# Designing a minibinder against galectin-3-binding protein

The target is the SRCR domain of bovine galectin-3-binding protein.

Target sequence: MRLADGGSANQGRVEIYYNGQWGTVCENMWDLTDASVVCRALGFQNATEALGGAAFGPGYGPIMLDEVRCTGTEPSLANCSSLGWMRSNCRHDKDASVICT

Starting binder sequence: SEFEFYYNIYEKYDASAKEYKYLYKLAIKNGASDDYIARTKRMHNFKQSQAEHYYNKAIEAYKAEQ

Here is the predicted structure of the unmutated complex.
Amino acid sequence: MRLADGGSANQGRVEIYYNGQWGTVCENMWDLTDASVVCRALGFQNATEALGGAAFGPGYGPIMLDEVRCTGTEPSLANCSSLGWMRSNCRHDKDASVICT
Amino acid sequence: SEFEFYYNIYEKYDASAKEYKYLYKLAIKNGASDDYIARTKRMHNFKQSQAEHYYNKAIEAYKAEQ
């Protein structure tokens, strides 16, 4: 899991590695709880923003997760509830991003 | 600009909210399952709430630049 195109290490488009390739996360149900799981997994204290609409630009590859619903204690985004891997009909203009602190 | 950053996000959420409003009305018209109708309504409400949130952030940024 990594942040891309944010201009700083603490922010960017969320990208996740699955099945041999990098992909993105869709904005659907994307909230601050989900963002906090991402930020903490990357070594930050917390999240301050959960952004959609490809706020830091669209990514490439598959849309890996959609309708992510974390409880906040998961060790990574992969452990959160979702529609399942690569089961999204989103386009990359809806890629999810975070700002961490 | 900070205004442009939030306004662009708003526009995308607003467009998506309108798409889900249409899908919700169509689902009712076509007699789709209760689960599908509920999902399209929930998605519309989410997108509309996000659009409103980012519209307000864009306006705050615009005012701060004056």

All structures and binding effects here, however plausible, are computed rather than measured.

## R39->H

Would R39->H be a step backward from the starting design, our first incumbent?

Result: Yes, predicted binding worsens. R39, on the binder's second helix, forms a salt bridge with the target's E67. Histidine is shorter and mostly uncharged, and only grazes that glutamate. In this design, leaving E67 without its partner probably accounts for the loss.

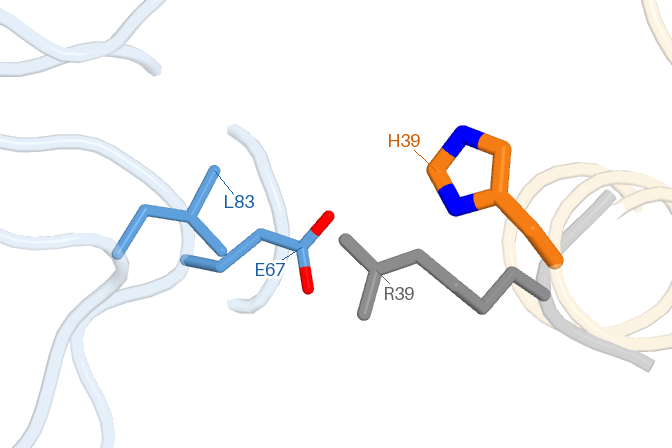
R39->H beside the target's E67 and L83, with the old side chain gray, the new one orange and target residues blue. Dashes in these pictures mark polar contacts in a single prediction; the text counts only contacts that most of the models share.

## F46->K

Would F46->K strengthen the binder's grip on the target?

Result: No, the predicted grip is far weaker. F46, also on the second helix, rests against the target's loop residues N28 and M29. With lysine there, the binder has no reliable modelled placement. A flexible, charged chain may be a poor substitute for a ring against this loop.

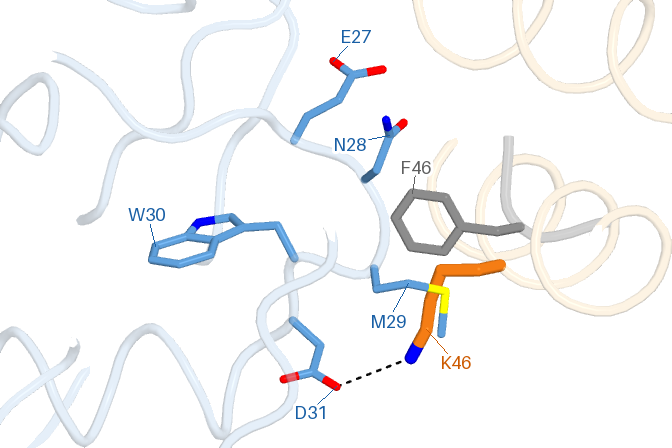
F46->K beside the target's loop from E27 to D31.

## Y13->V and F46->V

Is binding enhanced by the variant combining Y13->V and F46->V?

Result: No, it is predicted to be greatly diminished. Y13, on the first helix, lies against the target's E27 and G52 and hydrogen-bonds to the G52 backbone, while F46 covers N28 and M29. With both rings replaced by small, branched valines, the complex cannot be modelled with confidence. We cannot divide the blame between the changes.

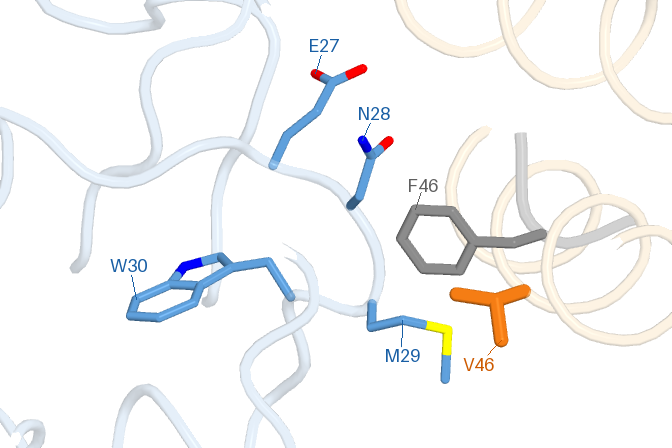
F46->V beside the target's E27, N28, M29 and W30.

## Q50->K

Does the Q50->K variant retain, exceed or fall short of the incumbent's binding?

Result: It far exceeds it in the prediction. Q50, on the second helix, hardly reaches the target's W30 and A50, whereas lysine hydrogen-bonds to the backbone of both. Its extra reach and charged amine suit backbone carbonyl oxygens, and it plausibly ties the binder to a loop and a strand at once. The binder's H53 and Y54 also gain hydrogen bonds to the target's E49. K50 is carried forward.

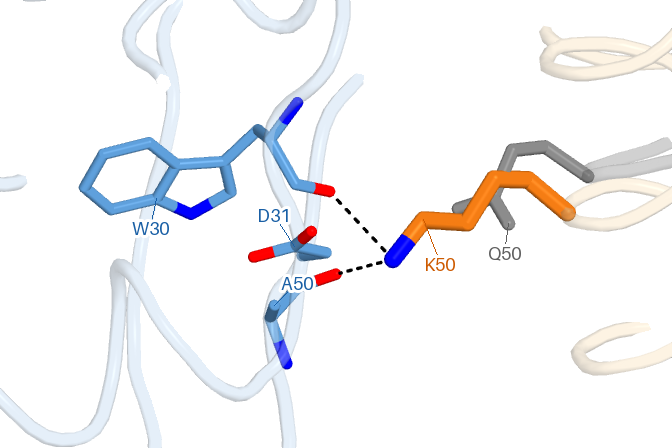
Q50->K among the target's W30, D31 and A50.

## F46->H

True or false: would the F46->H variant outperform the incumbent?

Result: True, it is predicted to bind better. In the incumbent, phenylalanine lies against the target's N28, M29 and W30 but cannot form side-chain hydrogen bonds. Histidine still packs against M29 and W30, and adds hydrogen bonds to the backbone of E27 and M29. The loop seems to favor a compact ring that can also satisfy its polar backbone. H46 joins K50 in the incumbent.

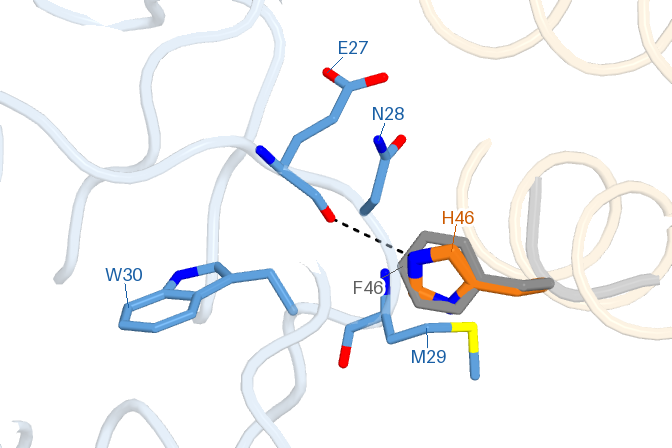
F46->H against the target's E27, N28, M29 and W30.

## H46->Y

Does H46->Y make this a better binder?

Result: No, a much worse one by prediction. Tyrosine packs along the target's N28, M29 and W30 and hydrogen-bonds to the backbone of E27 and W30, giving up histidine's bond to M29. Meanwhile, the binder's K50 loses its bond to W30, and Y54 stops packing against the target's E49. The longer side chain may make its own contacts at its neighbors' expense.

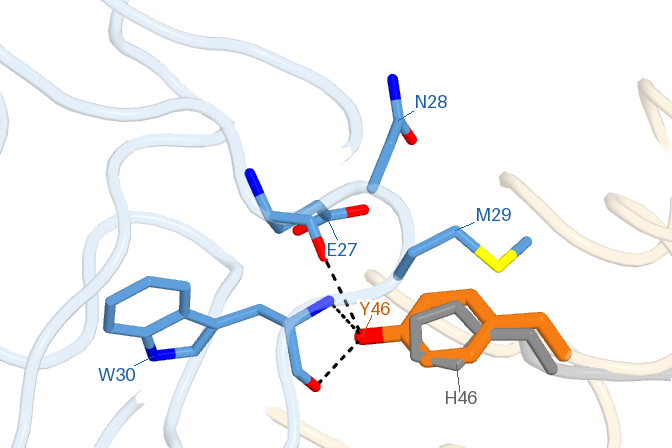
H46->Y against the target's E27, N28, M29 and W30.

## H46->M

Would H46->M be a step backward for this binder?

Result: Yes, predicted binding worsens sharply. Methionine keeps contact with the target's M29, but histidine's backbone hydrogen bonds and its packing against W30 disappear. A flexible hydrophobic chain apparently replaces neither the ring's shape nor its polar atoms.

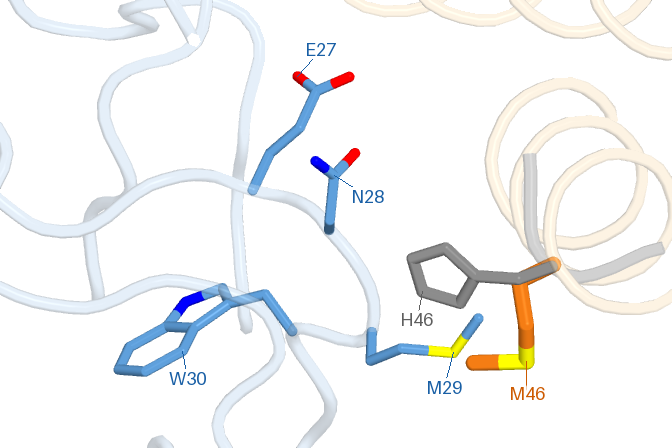
H46->M beside the target's loop from E27 to W30.

## I9->Y and Y13->K

Would I9->Y together with Y13->K strengthen the grip?

Result: No, the modelled grip weakens greatly. On the first helix, I9 nestles against the target's L51 and A55, and Y13 against E27 and G52. The variant yields no trustworthy arrangement of the two proteins. Tyrosine could be too bulky at position 9, or lysine unsuitable at 13, but the paired changes leave this open.

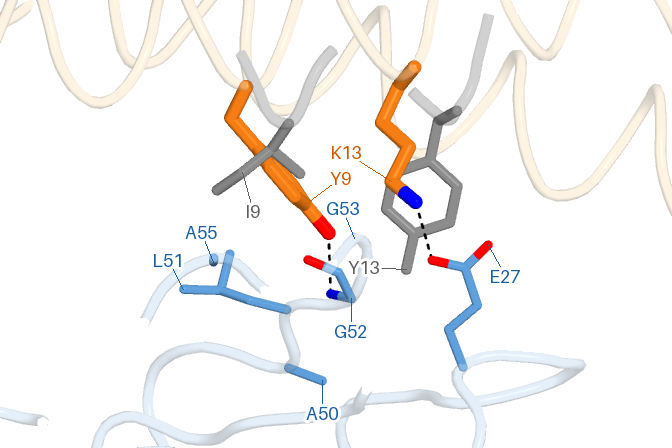
I9->Y and Y13->K near the target's E27, A50, L51, G52, G53 and A55.

## Y13->F and K47->H

Is binding enhanced by the variant carrying Y13->F and K47->H?

Result: No, the prediction has it severely diminished. Phenylalanine preserves Y13's packing but lacks the hydroxyl that bonds to the target's G52 backbone. K47, on the second helix, forms a salt bridge with the target's E27 and a hydrogen bond to N28, and histidine makes only glancing contact with either. The binder's H46 also loses its bond to the E27 backbone, and Y54 its packing against E49. The lost polar contacts are a likely cause, though neither change is isolated.

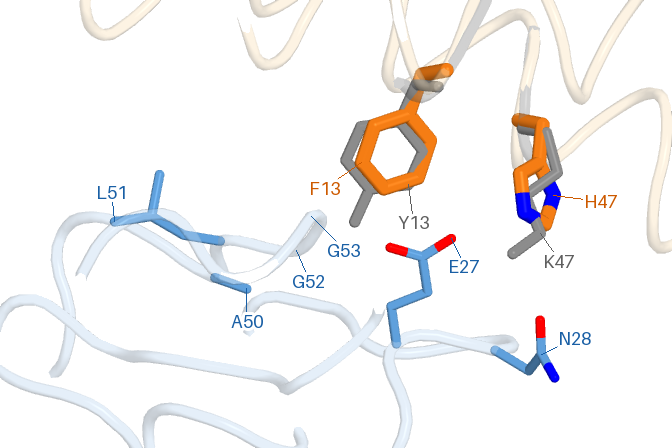
Y13->F and K47->H near the target's E27, N28, A50, L51, G52 and G53.

## S16->E

Does the S16->E variant retain, exceed or fall short of the incumbent's binding?

Result: It falls far short in the prediction. S16, on the first helix, only brushes the target's E27 and K94. Glutamate reaches K94 to form a salt bridge, but also brings a negative charge close to E27. Repulsion there may outweigh the new pairing, so a charge is best judged against all its neighbors.

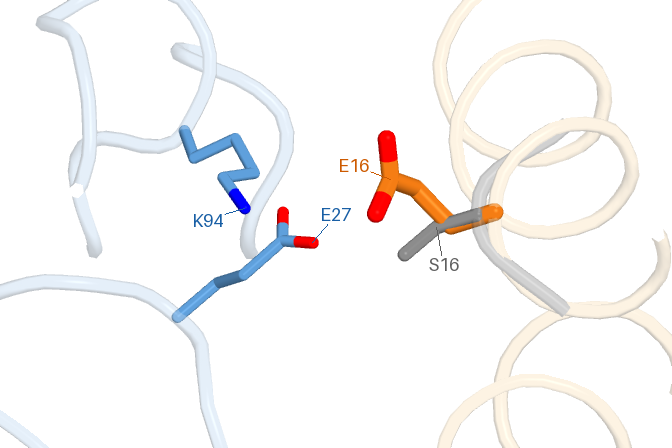
S16->E near the target's E27 and K94.

## Y13->A

True or false: would the Y13->A variant outperform the incumbent?

Result: False, the two are predicted to roughly tie. Alanine gives up tyrosine's contacts with the target's E27 and G52 and makes no lasting ones itself. Elsewhere, the binder's Y54 loses its hold on the target's E49 and A50, while Y6 packs against and hydrogen-bonds to E49, and I9 gains contact with G53. This rearrangement may compensate for the missing ring. The incumbent keeps Y13.

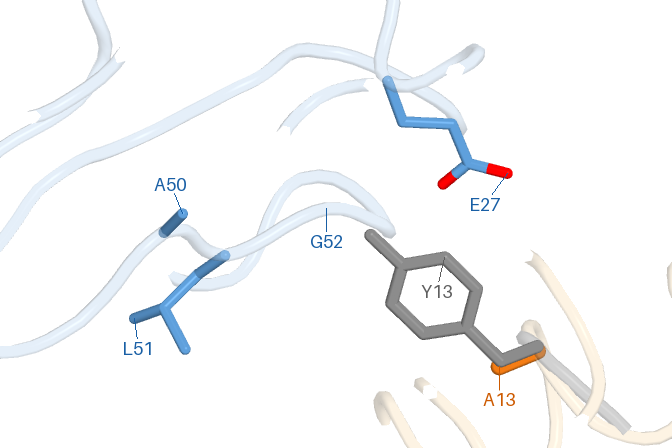
Y13->A near the target's E27, A50, L51 and G52.

## K47->D

Does K47->D make this a better binder?

Result: No, it is expected to be far worse. Lysine pairs with the target's E27 and bonds to N28, despite sitting near the positive K94. Aspartate loses both bonds and sets a negative charge beside E27. The binder's Y13 no longer packs against E27, and H46 trades its backbone bonds to E27 and M29 for one to W30. Repulsion probably unsettles the fit along this loop.

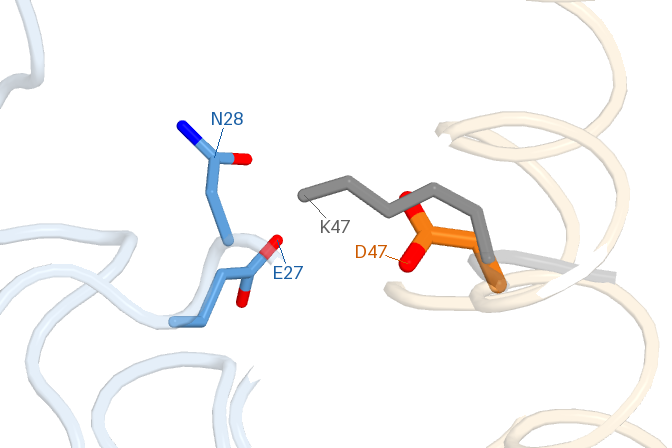
K47->D beside the target's E27 and N28.

## M43->L and Y54->F

Would M43->L with Y54->F be a step backward?

Result: No, the prediction is a step forward. Both positions lie on the second helix. M43 contacts the target's N28 and E67, while leucine settles against N28 and M29. Phenylalanine keeps Y54's packing against the strand residues E49 and L51, but drops its hydrogen bonds to E49 and the A50 backbone.

The binder's R42 also gains a salt bridge with E67, and H53 now packs against E49. An improved overall fit may outweigh the lost bonds, though neither change can be credited alone. L43 and F54 both enter the incumbent.

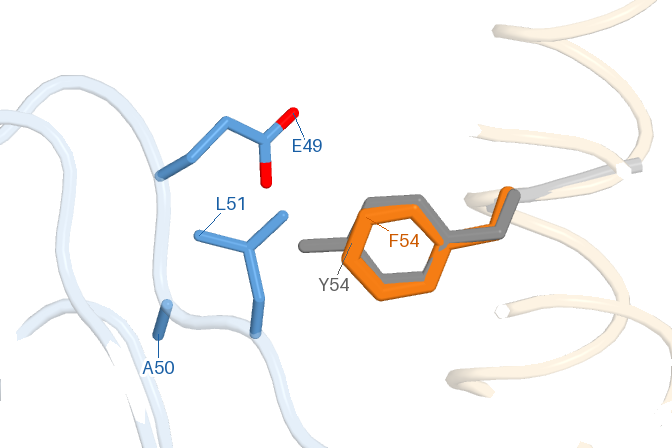
Y54->F against the target's E49, A50 and L51.

## Y13->H

Would Y13->H strengthen the binder's grip?

Result: No, it weakens the predicted grip. Histidine still touches the target's G52, but loses tyrosine's backbone hydrogen bond and its packing against E27. The binder's H46 also loses its bond to the E27 backbone, and F54 its contact with E49. Since alanine was tolerated in an earlier incumbent, the trouble may be that these losses come without compensating contacts.

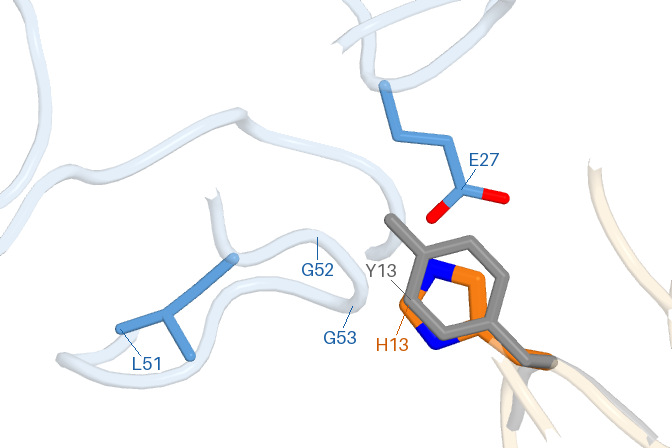
Y13->H near the target's E27, L51, G52 and G53.

## K47->E

Is binding enhanced by the K47->E variant?

Result: No, predicted binding is diminished. Glutamate packs against the target's E27, but like charges now face each other where lysine made a salt bridge, and its bond to N28 is gone. The binder's R42 loses contact with M29 and E67, and H46 its bond to the E27 backbone. New hydrogen bonds from the binder's S16 and Y20, to K94 and N28 respectively, seem insufficient to offset this. As with aspartate, an acid appears unwelcome here.

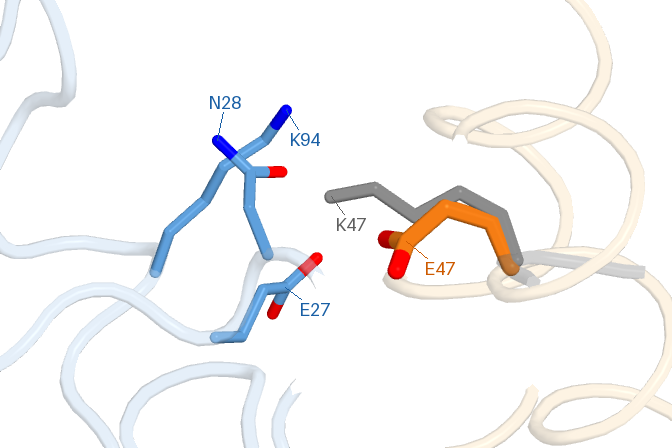
K47->E near the target's E27, N28 and K94.

## R39->H in the current incumbent

Does R39->H, made in this newer background, retain, exceed or fall short of the incumbent's binding?

Result: It retains about the same predicted binding. Both R39 and R42 of the binder lose their salt bridges with the target's E67, but this time histidine packs against that glutamate and hydrogen-bonds to it. That closer engagement may explain why a change that hurt the starting design is neutral here. The incumbent keeps R39.

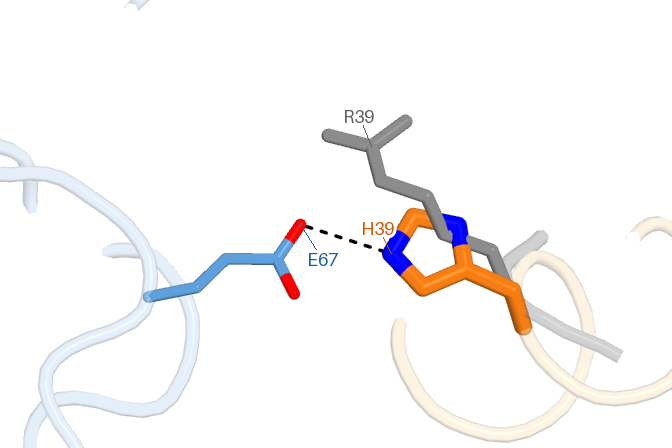
R39->H beside the target's E67.

## R39->M

True or false: would the R39->M variant outperform the incumbent?

Result: False, the prediction is close to a tie. Methionine cannot form arginine's salt bridge and scarcely meets the target's E67. The binder's R42 still pairs with E67, which may make R39 dispensable in this background. The incumbent stands.

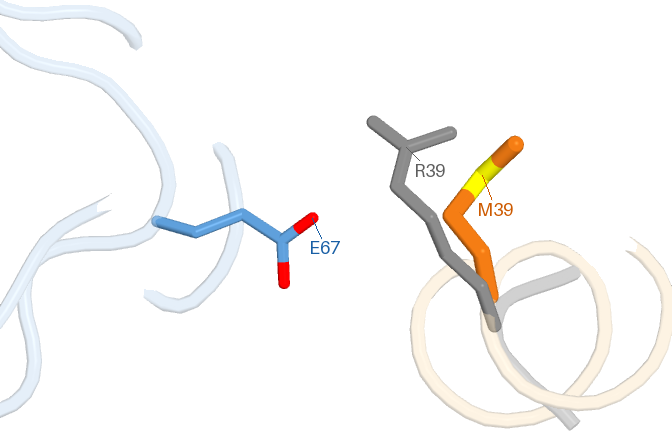
R39->M beside the target's E67.

## What this target wants from a binder

The best design carries M43->L, F46->H, Q50->K and Y54->F. It is predicted to bind far better than the starting design, with a confidently modelled interface.

Final binder sequence: SEFEFYYNIYEKYDASAKEYKYLYKLAIKNGASDDYIARTKRLHNHKQSKAEHFYNKAIEAYKAEQ

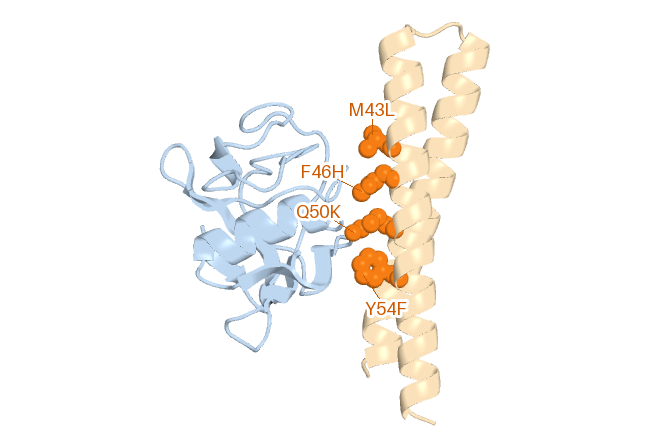
The final complex, with the target pale blue, the binder pale orange and side chains that differ from the start as orange spheres.

The predictions favor a second helix that engages the target's backbone. Binder position 50 benefits from a lysine that reaches W30 and A50, and position 46 from a compact polar ring against the E27 to W30 loop. Histidine does best there, ahead of phenylalanine, while lysine, tyrosine and methionine fare badly. Position 47 favors lysine opposite E27, and acids near that glutamate, at binder position 47 or 16, are best avoided.

Around this center, the predictions favor hydrophobic L43 and F54, tested only together, against the target's N28 and M29 and its E49 and L51. The binder's H53 and K57 supply polar partners for E49. The target's E67 appears to want a partner too, but it need not be an arginine at position 39.

On the first helix, F5 and I9 cover the target's patch of L51, A55 and F56, while K12 and Y13 bond to the backbone of G53 and G52. Tyrosine at 13 is favored over histidine, though alanine can match it when other contacts shift. Throughout, the predictions favor side chains that fit the target while letting their neighbors keep their hold.